Reading the interface of a minibinder for phosphoribosylpyrophosphate synthetase

The starting design is a 65-residue minibinder that lays its first and third helices against phosphoribosylpyrophosphate synthetase from Flavobacteriales. Every structure and binding outcome here is computed, not measured.

Target sequence: MNLQDLRKFDTVVEAQAALRESGYAEEFDTKEGKVYALSSQKEYQPEELKIVADARFEGMSNPSDNMVLYVIEAKDGVKGTMLDNMGGSESAQDPELLKKIPMDKNEGSK

Starting binder: SISLEGKKQLKREVKEYVKVFADKENAEKILKILEEIIDEAVDAGATYYEIFQRIRKTVVYLNRQ

Here is the predicted structure of the unmutated complex.
């Protein structure tokens, strides 16, 4: 799929399903100062990854429950996603690690 | 906290995730107890994000087995 189409999905589940069909099947999480691939259990330093797209999805009834789905490519060729909470849930990703992940997006688009 | 309509939507989305992403045998097991798990988590104050992340991690873990 075209990553520009990511924001057309109504739900995060629909987006994840389409991304998996496009080769973004891994799921990433932050843990203990590293980025962790849930399926392979491989650990990555943030510099080994890049964020190539993102989309926001509403949670239920409250902006603090809103989510961001990041589309990630690793230097070793692994592709996947990472789900984060915008409101700072205890289960949210580590924001200091996320800051270190290079973004491969057009600077004019912000 | 999640509203009543939000809880219904959460249940629909999480069921869809399980049906699509879990191996078939694991999906059948998870789906049998999923509404009770979600009801209990919402009652305990968990957010949509927290519940969904927990289910995603569980599905991926079980698929590896």
């Amino acid at each position: 799929m075209n990553l520009q189409d990511l924001r057309k999905f109504d739900t995060v589940v629909e987006a994840q399903a389409a991304l998996r069909e496009s080769g973004y099947a891994e799921e990433f999480d932050t843990k203990e100062g590293k980025v962790y691939a849930l399926s392979s259990q491989k650990e990555y330093q943030p510099e080994e990854l890049k964020i190539v797209a993102d989309a926001r999805f509403e949670g239920m009834s409250n902006p603090s429950d809103n989510m961001v789905l990041y589309v990630i490519e690793a230097k070793d060729g692994v592709k996947g996603t990472m789900l984060d909470n915008m409101g700072g849930s205890e289960s949210a990703q580590d924001p200091e690690l996320l800051k270190k992940i290079p973004m491969d997006k057009n600077e004019g688009s912000k | 906290s999640i509203s009543l309509e939000g809880k219904k939507q959460l249940k629909r989305e999480v069921k869809e995730y399980v049906k699509v992403f879990a191996d078939k045998e694991n999906a059948e097991k998870i789906l049998k107890i999923l509404e009770e798990i979600i009801d209990e988590a919402v009652d305990a104050g968990a957010t949509y994000y927290e519940i969904f992340q927990r289910i995603r991690k569980t599905v991926v873990y079980l698929n590896r087995q």

On the binder's first helix, Tyr17 and Phe21 rest against the target helix running from Val12 to Arg20. On its third, Tyr48, Tyr49 and Phe52 cover a patch that includes target Met60, Met67 and Leu83, while Arg56 and Lys57 pair with target Glu27 and Asp29. Each mutant is built on the baseline, the best design so far.

Is Y48Q predicted to retain, exceed or fall short of the baseline's binding? It falls short. Binder Tyr48 lies against target Gly59, Met60 and Met67. Glutamine hydrogen-bonds to the Met60 backbone but gives up that packing, suggesting that this greasy patch prefers a ring.

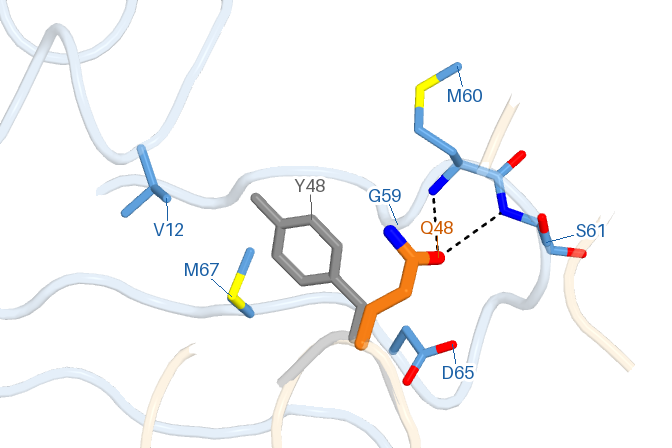
Y48Q near target Gly59, Met60, Asp65 and Met67, with the old side chain gray, the new one orange and target residues blue. The close-ups each come from a single predicted structure, whose polar contacts are dashed; only those that persist from model to model count as bonds in the text.

Is I2V with E13L a predicted gain, loss or neutral change? A loss. Shortening binder Ile2, in a loop, removes its contact with target Met60, while Leu13 keeps target Thr11 and adds Val13. Either substitution could be responsible.

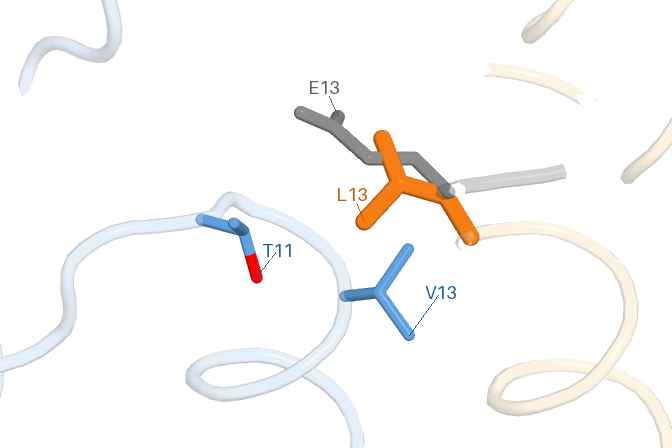
E13L beside target Thr11 and Val13.

True or false: would K7L outperform the baseline in the model? False, it would underperform. Neither side chain at this first-helix position steadily touches the target, so direct contacts do not explain the result.

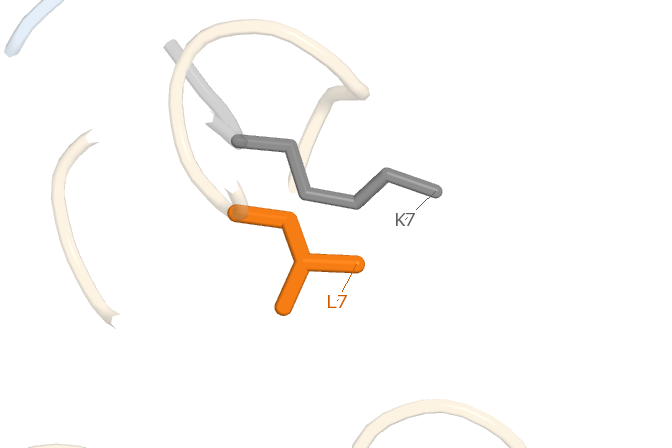
K7L, with no target residue close enough to draw.

How does predicted binding compare for R56Y with R64L? It falls far short. Binder Arg56 forms a salt bridge with target Glu27, and Arg64 hydrogen-bonds to target Gln41. The mutant has no reliable modelled placement, so its contacts cannot be interpreted.

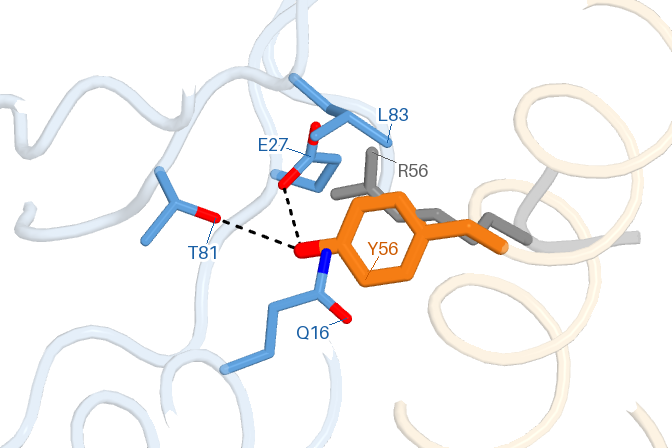
R56Y near target Gln16, Glu27 and Leu83.

Does Y49H with E50H give a predicted gain, a loss or neither? A large loss. Binder Tyr49 spans target Met67, Leu83 to Asn85, and Ser89 to Ala92. Of these, the smaller histidine keeps only Met67 and Asn85, and His50 drops the hydrogen bond to target Ser89. Both may contribute.

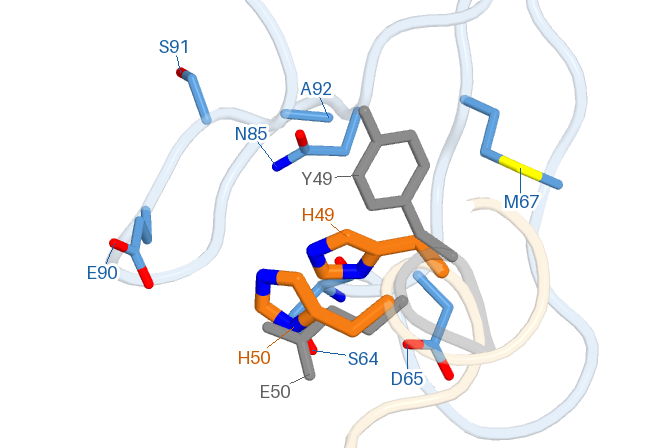
Y49H and E50H near target Met67, Asn85 and Glu90.

Is it true that V20L with F52V would outperform the baseline? False, it is predicted to underperform. Binder Leu20 trades a backbone hydrogen bond with target Arg20 for contact with Glu21. Val52 still reaches target Val12, Val13 and Leu83, though perhaps less snugly than phenylalanine.

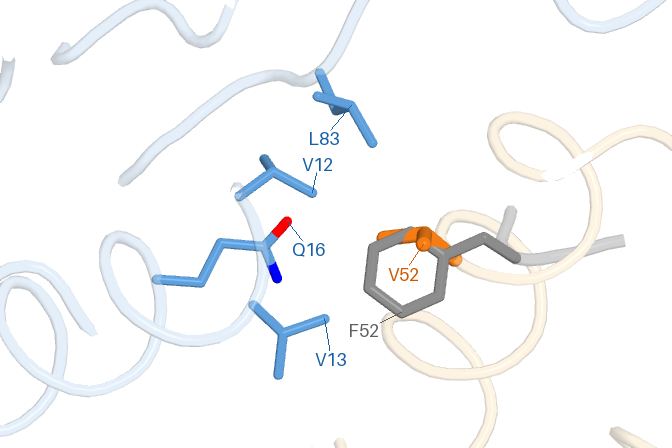
F52V among target Val12, Val13, Gln16 and Leu83.

Does E13D with Y17G retain, exceed or fall short of the baseline's predicted binding? It falls far short. Binder Asp13 shifts from target Thr11 to Val13. Glycine erases Tyr17's hydrogen bond to target Glu27, only grazes Val13 and may loosen the helix, though this pair cannot separate the causes.

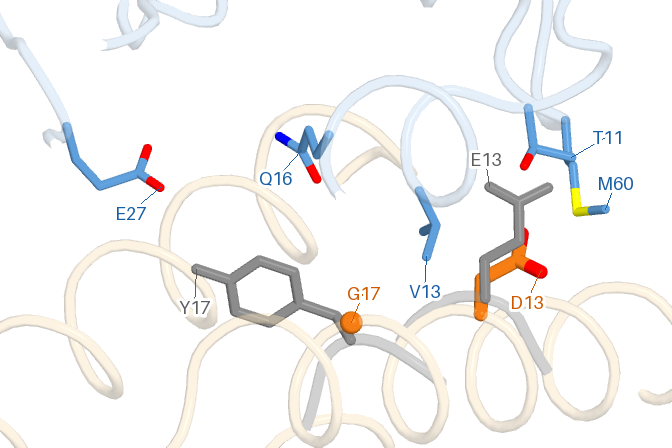
E13D and Y17G near target Thr11, Val13 and Glu27.

Is E16N a gain, a loss or neutral in the model? A loss. Binder Glu16 leans on target Val13, whereas the shorter asparagine finds no steady partner. Binder Phe21 also leaves target Gln16 and Ala17, so the first helix may sit less well.

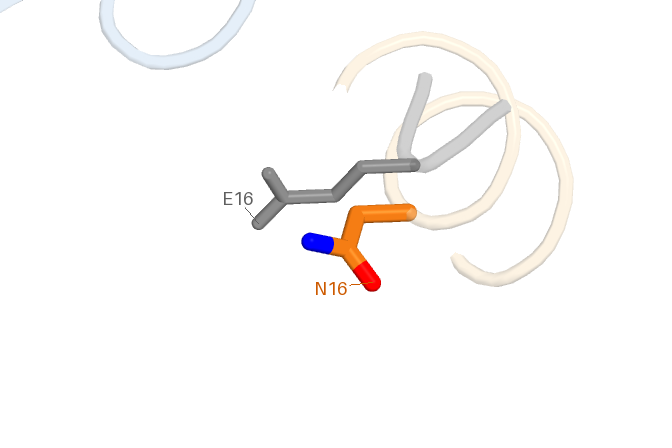
E16N, with the old binder laid onto the new pose and no target residue close enough to draw.

True or false: is V60A predicted to outperform the baseline? True, by a wide margin, and it becomes the baseline. Late in the third helix, binder Val60 touches target Leu38 and Ser39, while alanine touches only Leu38. Binder Tyr17 now packs against target Glu27. The smaller side chain may let the helices settle better, although some other contacts disappear.

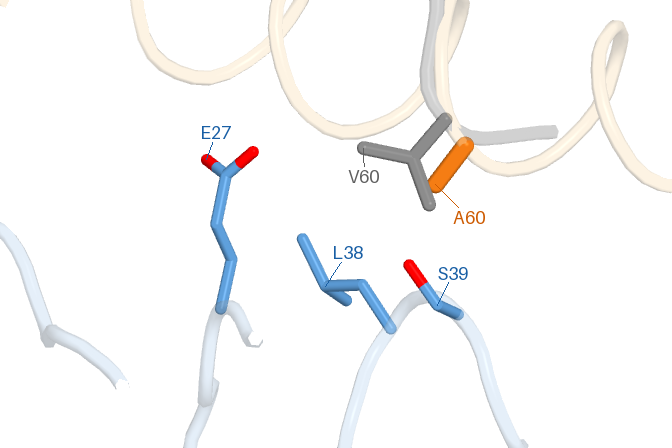
V60A near target Glu27, Leu38 and Ser39.

How does V20A compare with this baseline in predicted binding? It roughly retains it. Like valine, binder Ala20 touches target Ala17, and it restores the backbone hydrogen bond to target Arg20. Valine's extra bulk seems dispensable, but the baseline stays.

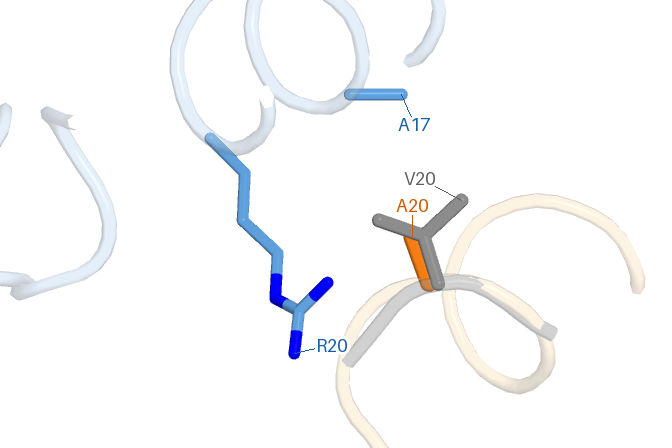
V20A beside target Ala17 and Arg20.

Is E13K with Y49F a predicted gain, loss or neutral change? A large loss. Binder Lys13 only brushes target Thr11 and Val13. Phe49 keeps much of tyrosine's packing but, lacking the hydroxyl, loses the hydrogen bond to the target's Ser91 backbone. That bond may matter, though it is not tested alone.

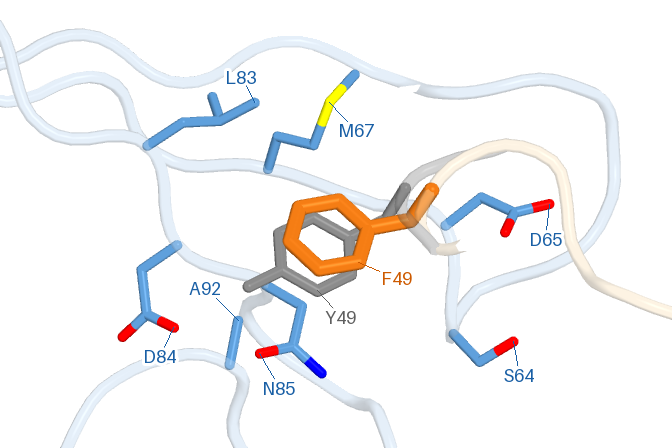
Y49F among target Asp65, Met67, Leu83, Asn85 and Ala92.

Would R56S outperform the baseline in the model, true or false? False, the two would about tie, and the baseline stays. Binder Arg56 packs against target Glu27, Leu38 and Leu83, whereas serine scarcely reaches the first two. The salt bridge to Glu27 goes too, so it appears to add little overall.

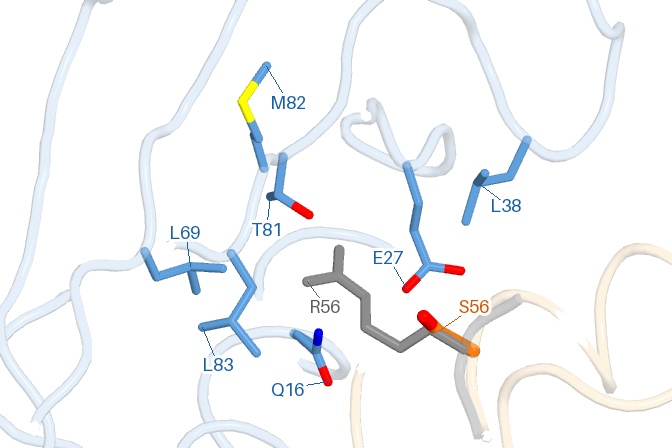
R56S near target Glu27, Leu38 and Leu83.

Does T47S with R56I retain, exceed or fall short of the baseline's predicted binding? It exceeds it, and both substitutions carry forward. In the loop before the third helix, binder Ser47 keeps threonine's hydrogen bond to target Asp65. Ile56 packs against target Glu27 and Leu83, and binder Tyr17 and Phe52 gain target Gln16. Compact nonpolar packing may suit this spot, but neither substitution is isolated.

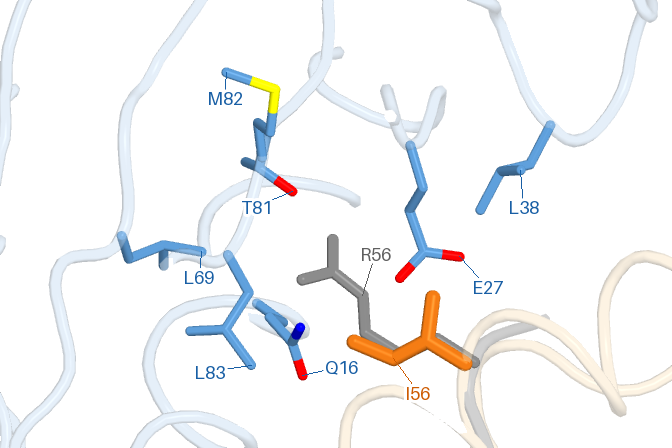
R56I near target Gln16, Glu27 and Leu83.

Is E13D with E50Q a computed gain, a loss or neutral? About neutral, so neither is kept. Binder Asp13 again moves to target Val13, and Gln50 gives up the hydrogen bond to target Ser89. This tolerance points toward Y17G as the likelier cause of the earlier loss with E13D.

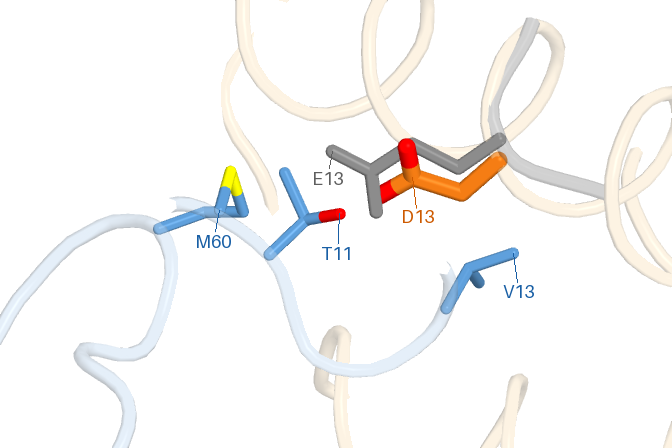
E13D near target Thr11, Val13 and Met60.

True or false: is Y49E expected to outperform the baseline? False, it would underperform. Binder Glu49 finds hydrogen bonds to target Met60, Ser61 and Asn85, but abandons Leu83 and Ala92 and brings negative charge near Asp65. Binder Ser47 and Tyr48 lose their bonds to Asp65. The new polar contacts apparently cannot replace tyrosine's fit.

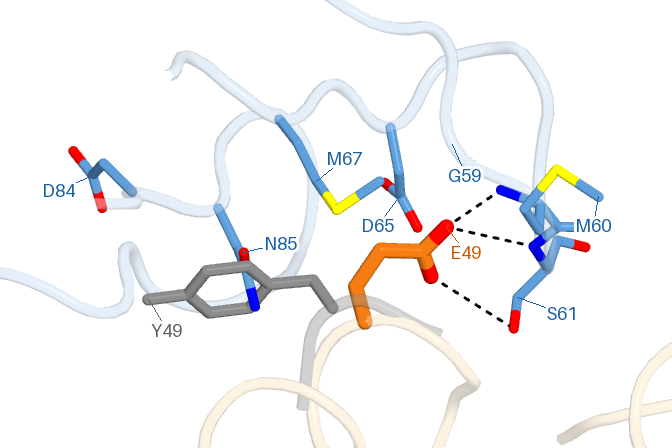
Y49E near target Met60, Ser61, Asp65 and Asn85.

Where does predicted binding stand for E16F with Y49L? It falls far short. Binder Phe16 packs against target Val13 and Ala17, which glutamate hardly reaches in this baseline. Leu49 keeps target Met67, Leu83 and Asn85 but loses tyrosine's hydrogen bonds. Hydrophobicity alone may not suffice there, though Phe16 could share the blame.

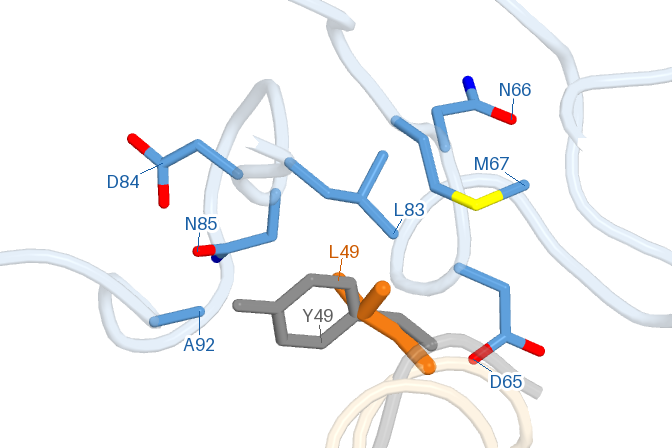
Y49L among target Met67, Leu83 and Asn85.

Does E13D with V20A bring a predicted gain, a loss or neither? Neither, and the baseline stays. Binder Asp13 swaps target Thr11 for Val13, and Ala20 keeps target Ala17 while bonding through its backbone to Arg20. Both positions seem to tolerate modest shortening.

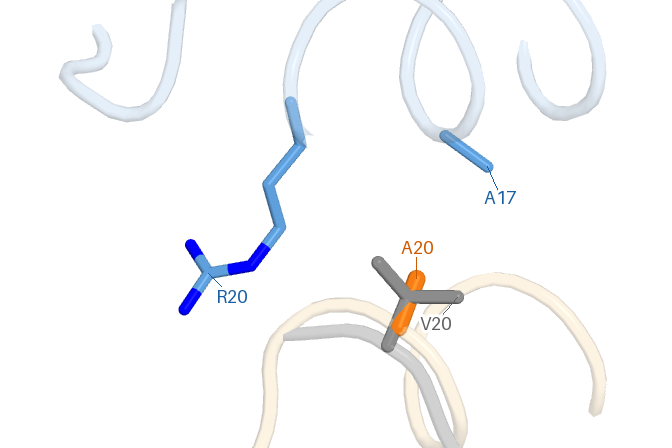
V20A beside target Ala17 and Arg20.

Is it true that Y17R would outperform the baseline in the model? False, it would underperform badly. Binder Tyr17 packs against target Val13, Gln16 and Glu27 and hydrogen-bonds to Glu27. Arginine offers a salt bridge to Glu27 and a hydrogen bond to Gln16, but loses the packing, which seems to matter more.

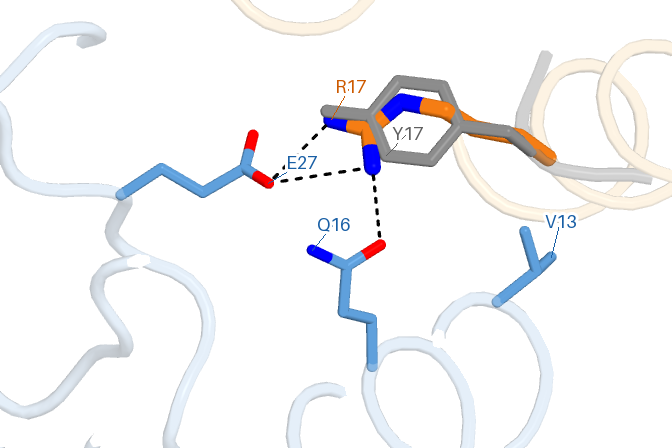
Y17R near target Val13, Gln16 and Glu27.

Does Y17E retain, exceed or fall short of the baseline's predicted binding? It falls far short. Binder Glu17 touches target Val13 and Ala17, but leaves Gln16 and Glu27 and approaches the like-charged Glu14. With either charge faring poorly, the missing ring is the likely common cause.

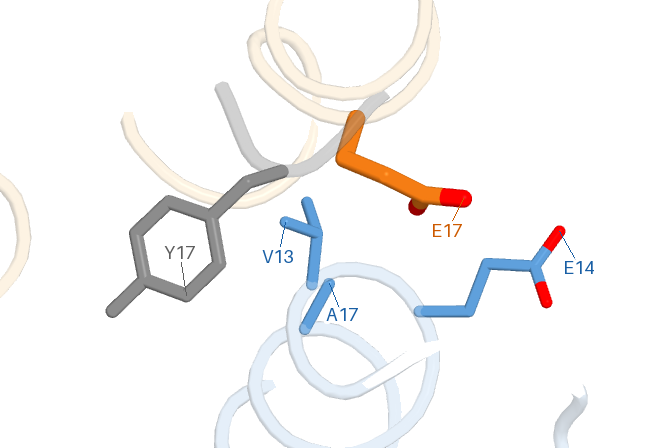
Y17E near target Val13, Glu14 and Ala17, with the old binder laid onto the new pose.

The best design overall carries T47S, R56I and V60A. It is predicted to bind far better than the start, with a confidently modelled interface.

Final binder: SISLEGKKQLKREVKEYVKVFADKENAEKILKILEEIIDEAVDAGASYYEIFQRIIKTVAYLNRQ

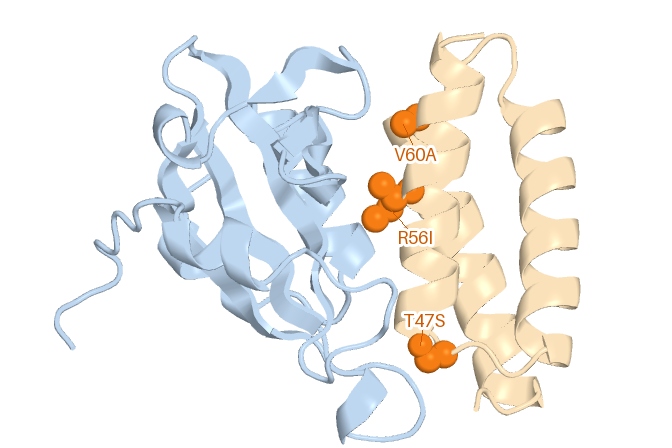
The final complex, with the target pale blue, the binder pale orange and side chains that differ from the start as orange spheres.

For this target, the predictions favor three tyrosines on the binder. Tyr17 joins target Val13, Gln16 and Glu27, Tyr48 covers target Met60 and Met67, and Tyr49 stretches from target Met67 and Leu83 to the Ser91 backbone. Every mutant replacing one of these fares worse, even when it adds polar bonds.

The predictions also favor a small side chain at binder position 60, facing target Leu38, which gives the clearest improvement. Isoleucine at 56 and serine at 47 are favored as a pair, and the salt bridge from 56 appears optional. Binder positions 13, 20 and 50 tolerate some conservative substitutions, while Lys7, Glu16 and, less certainly, Phe52 are best kept. Avoid trading aromatic packing for charge, or placing new acidic side chains near target Glu14 and Asp65.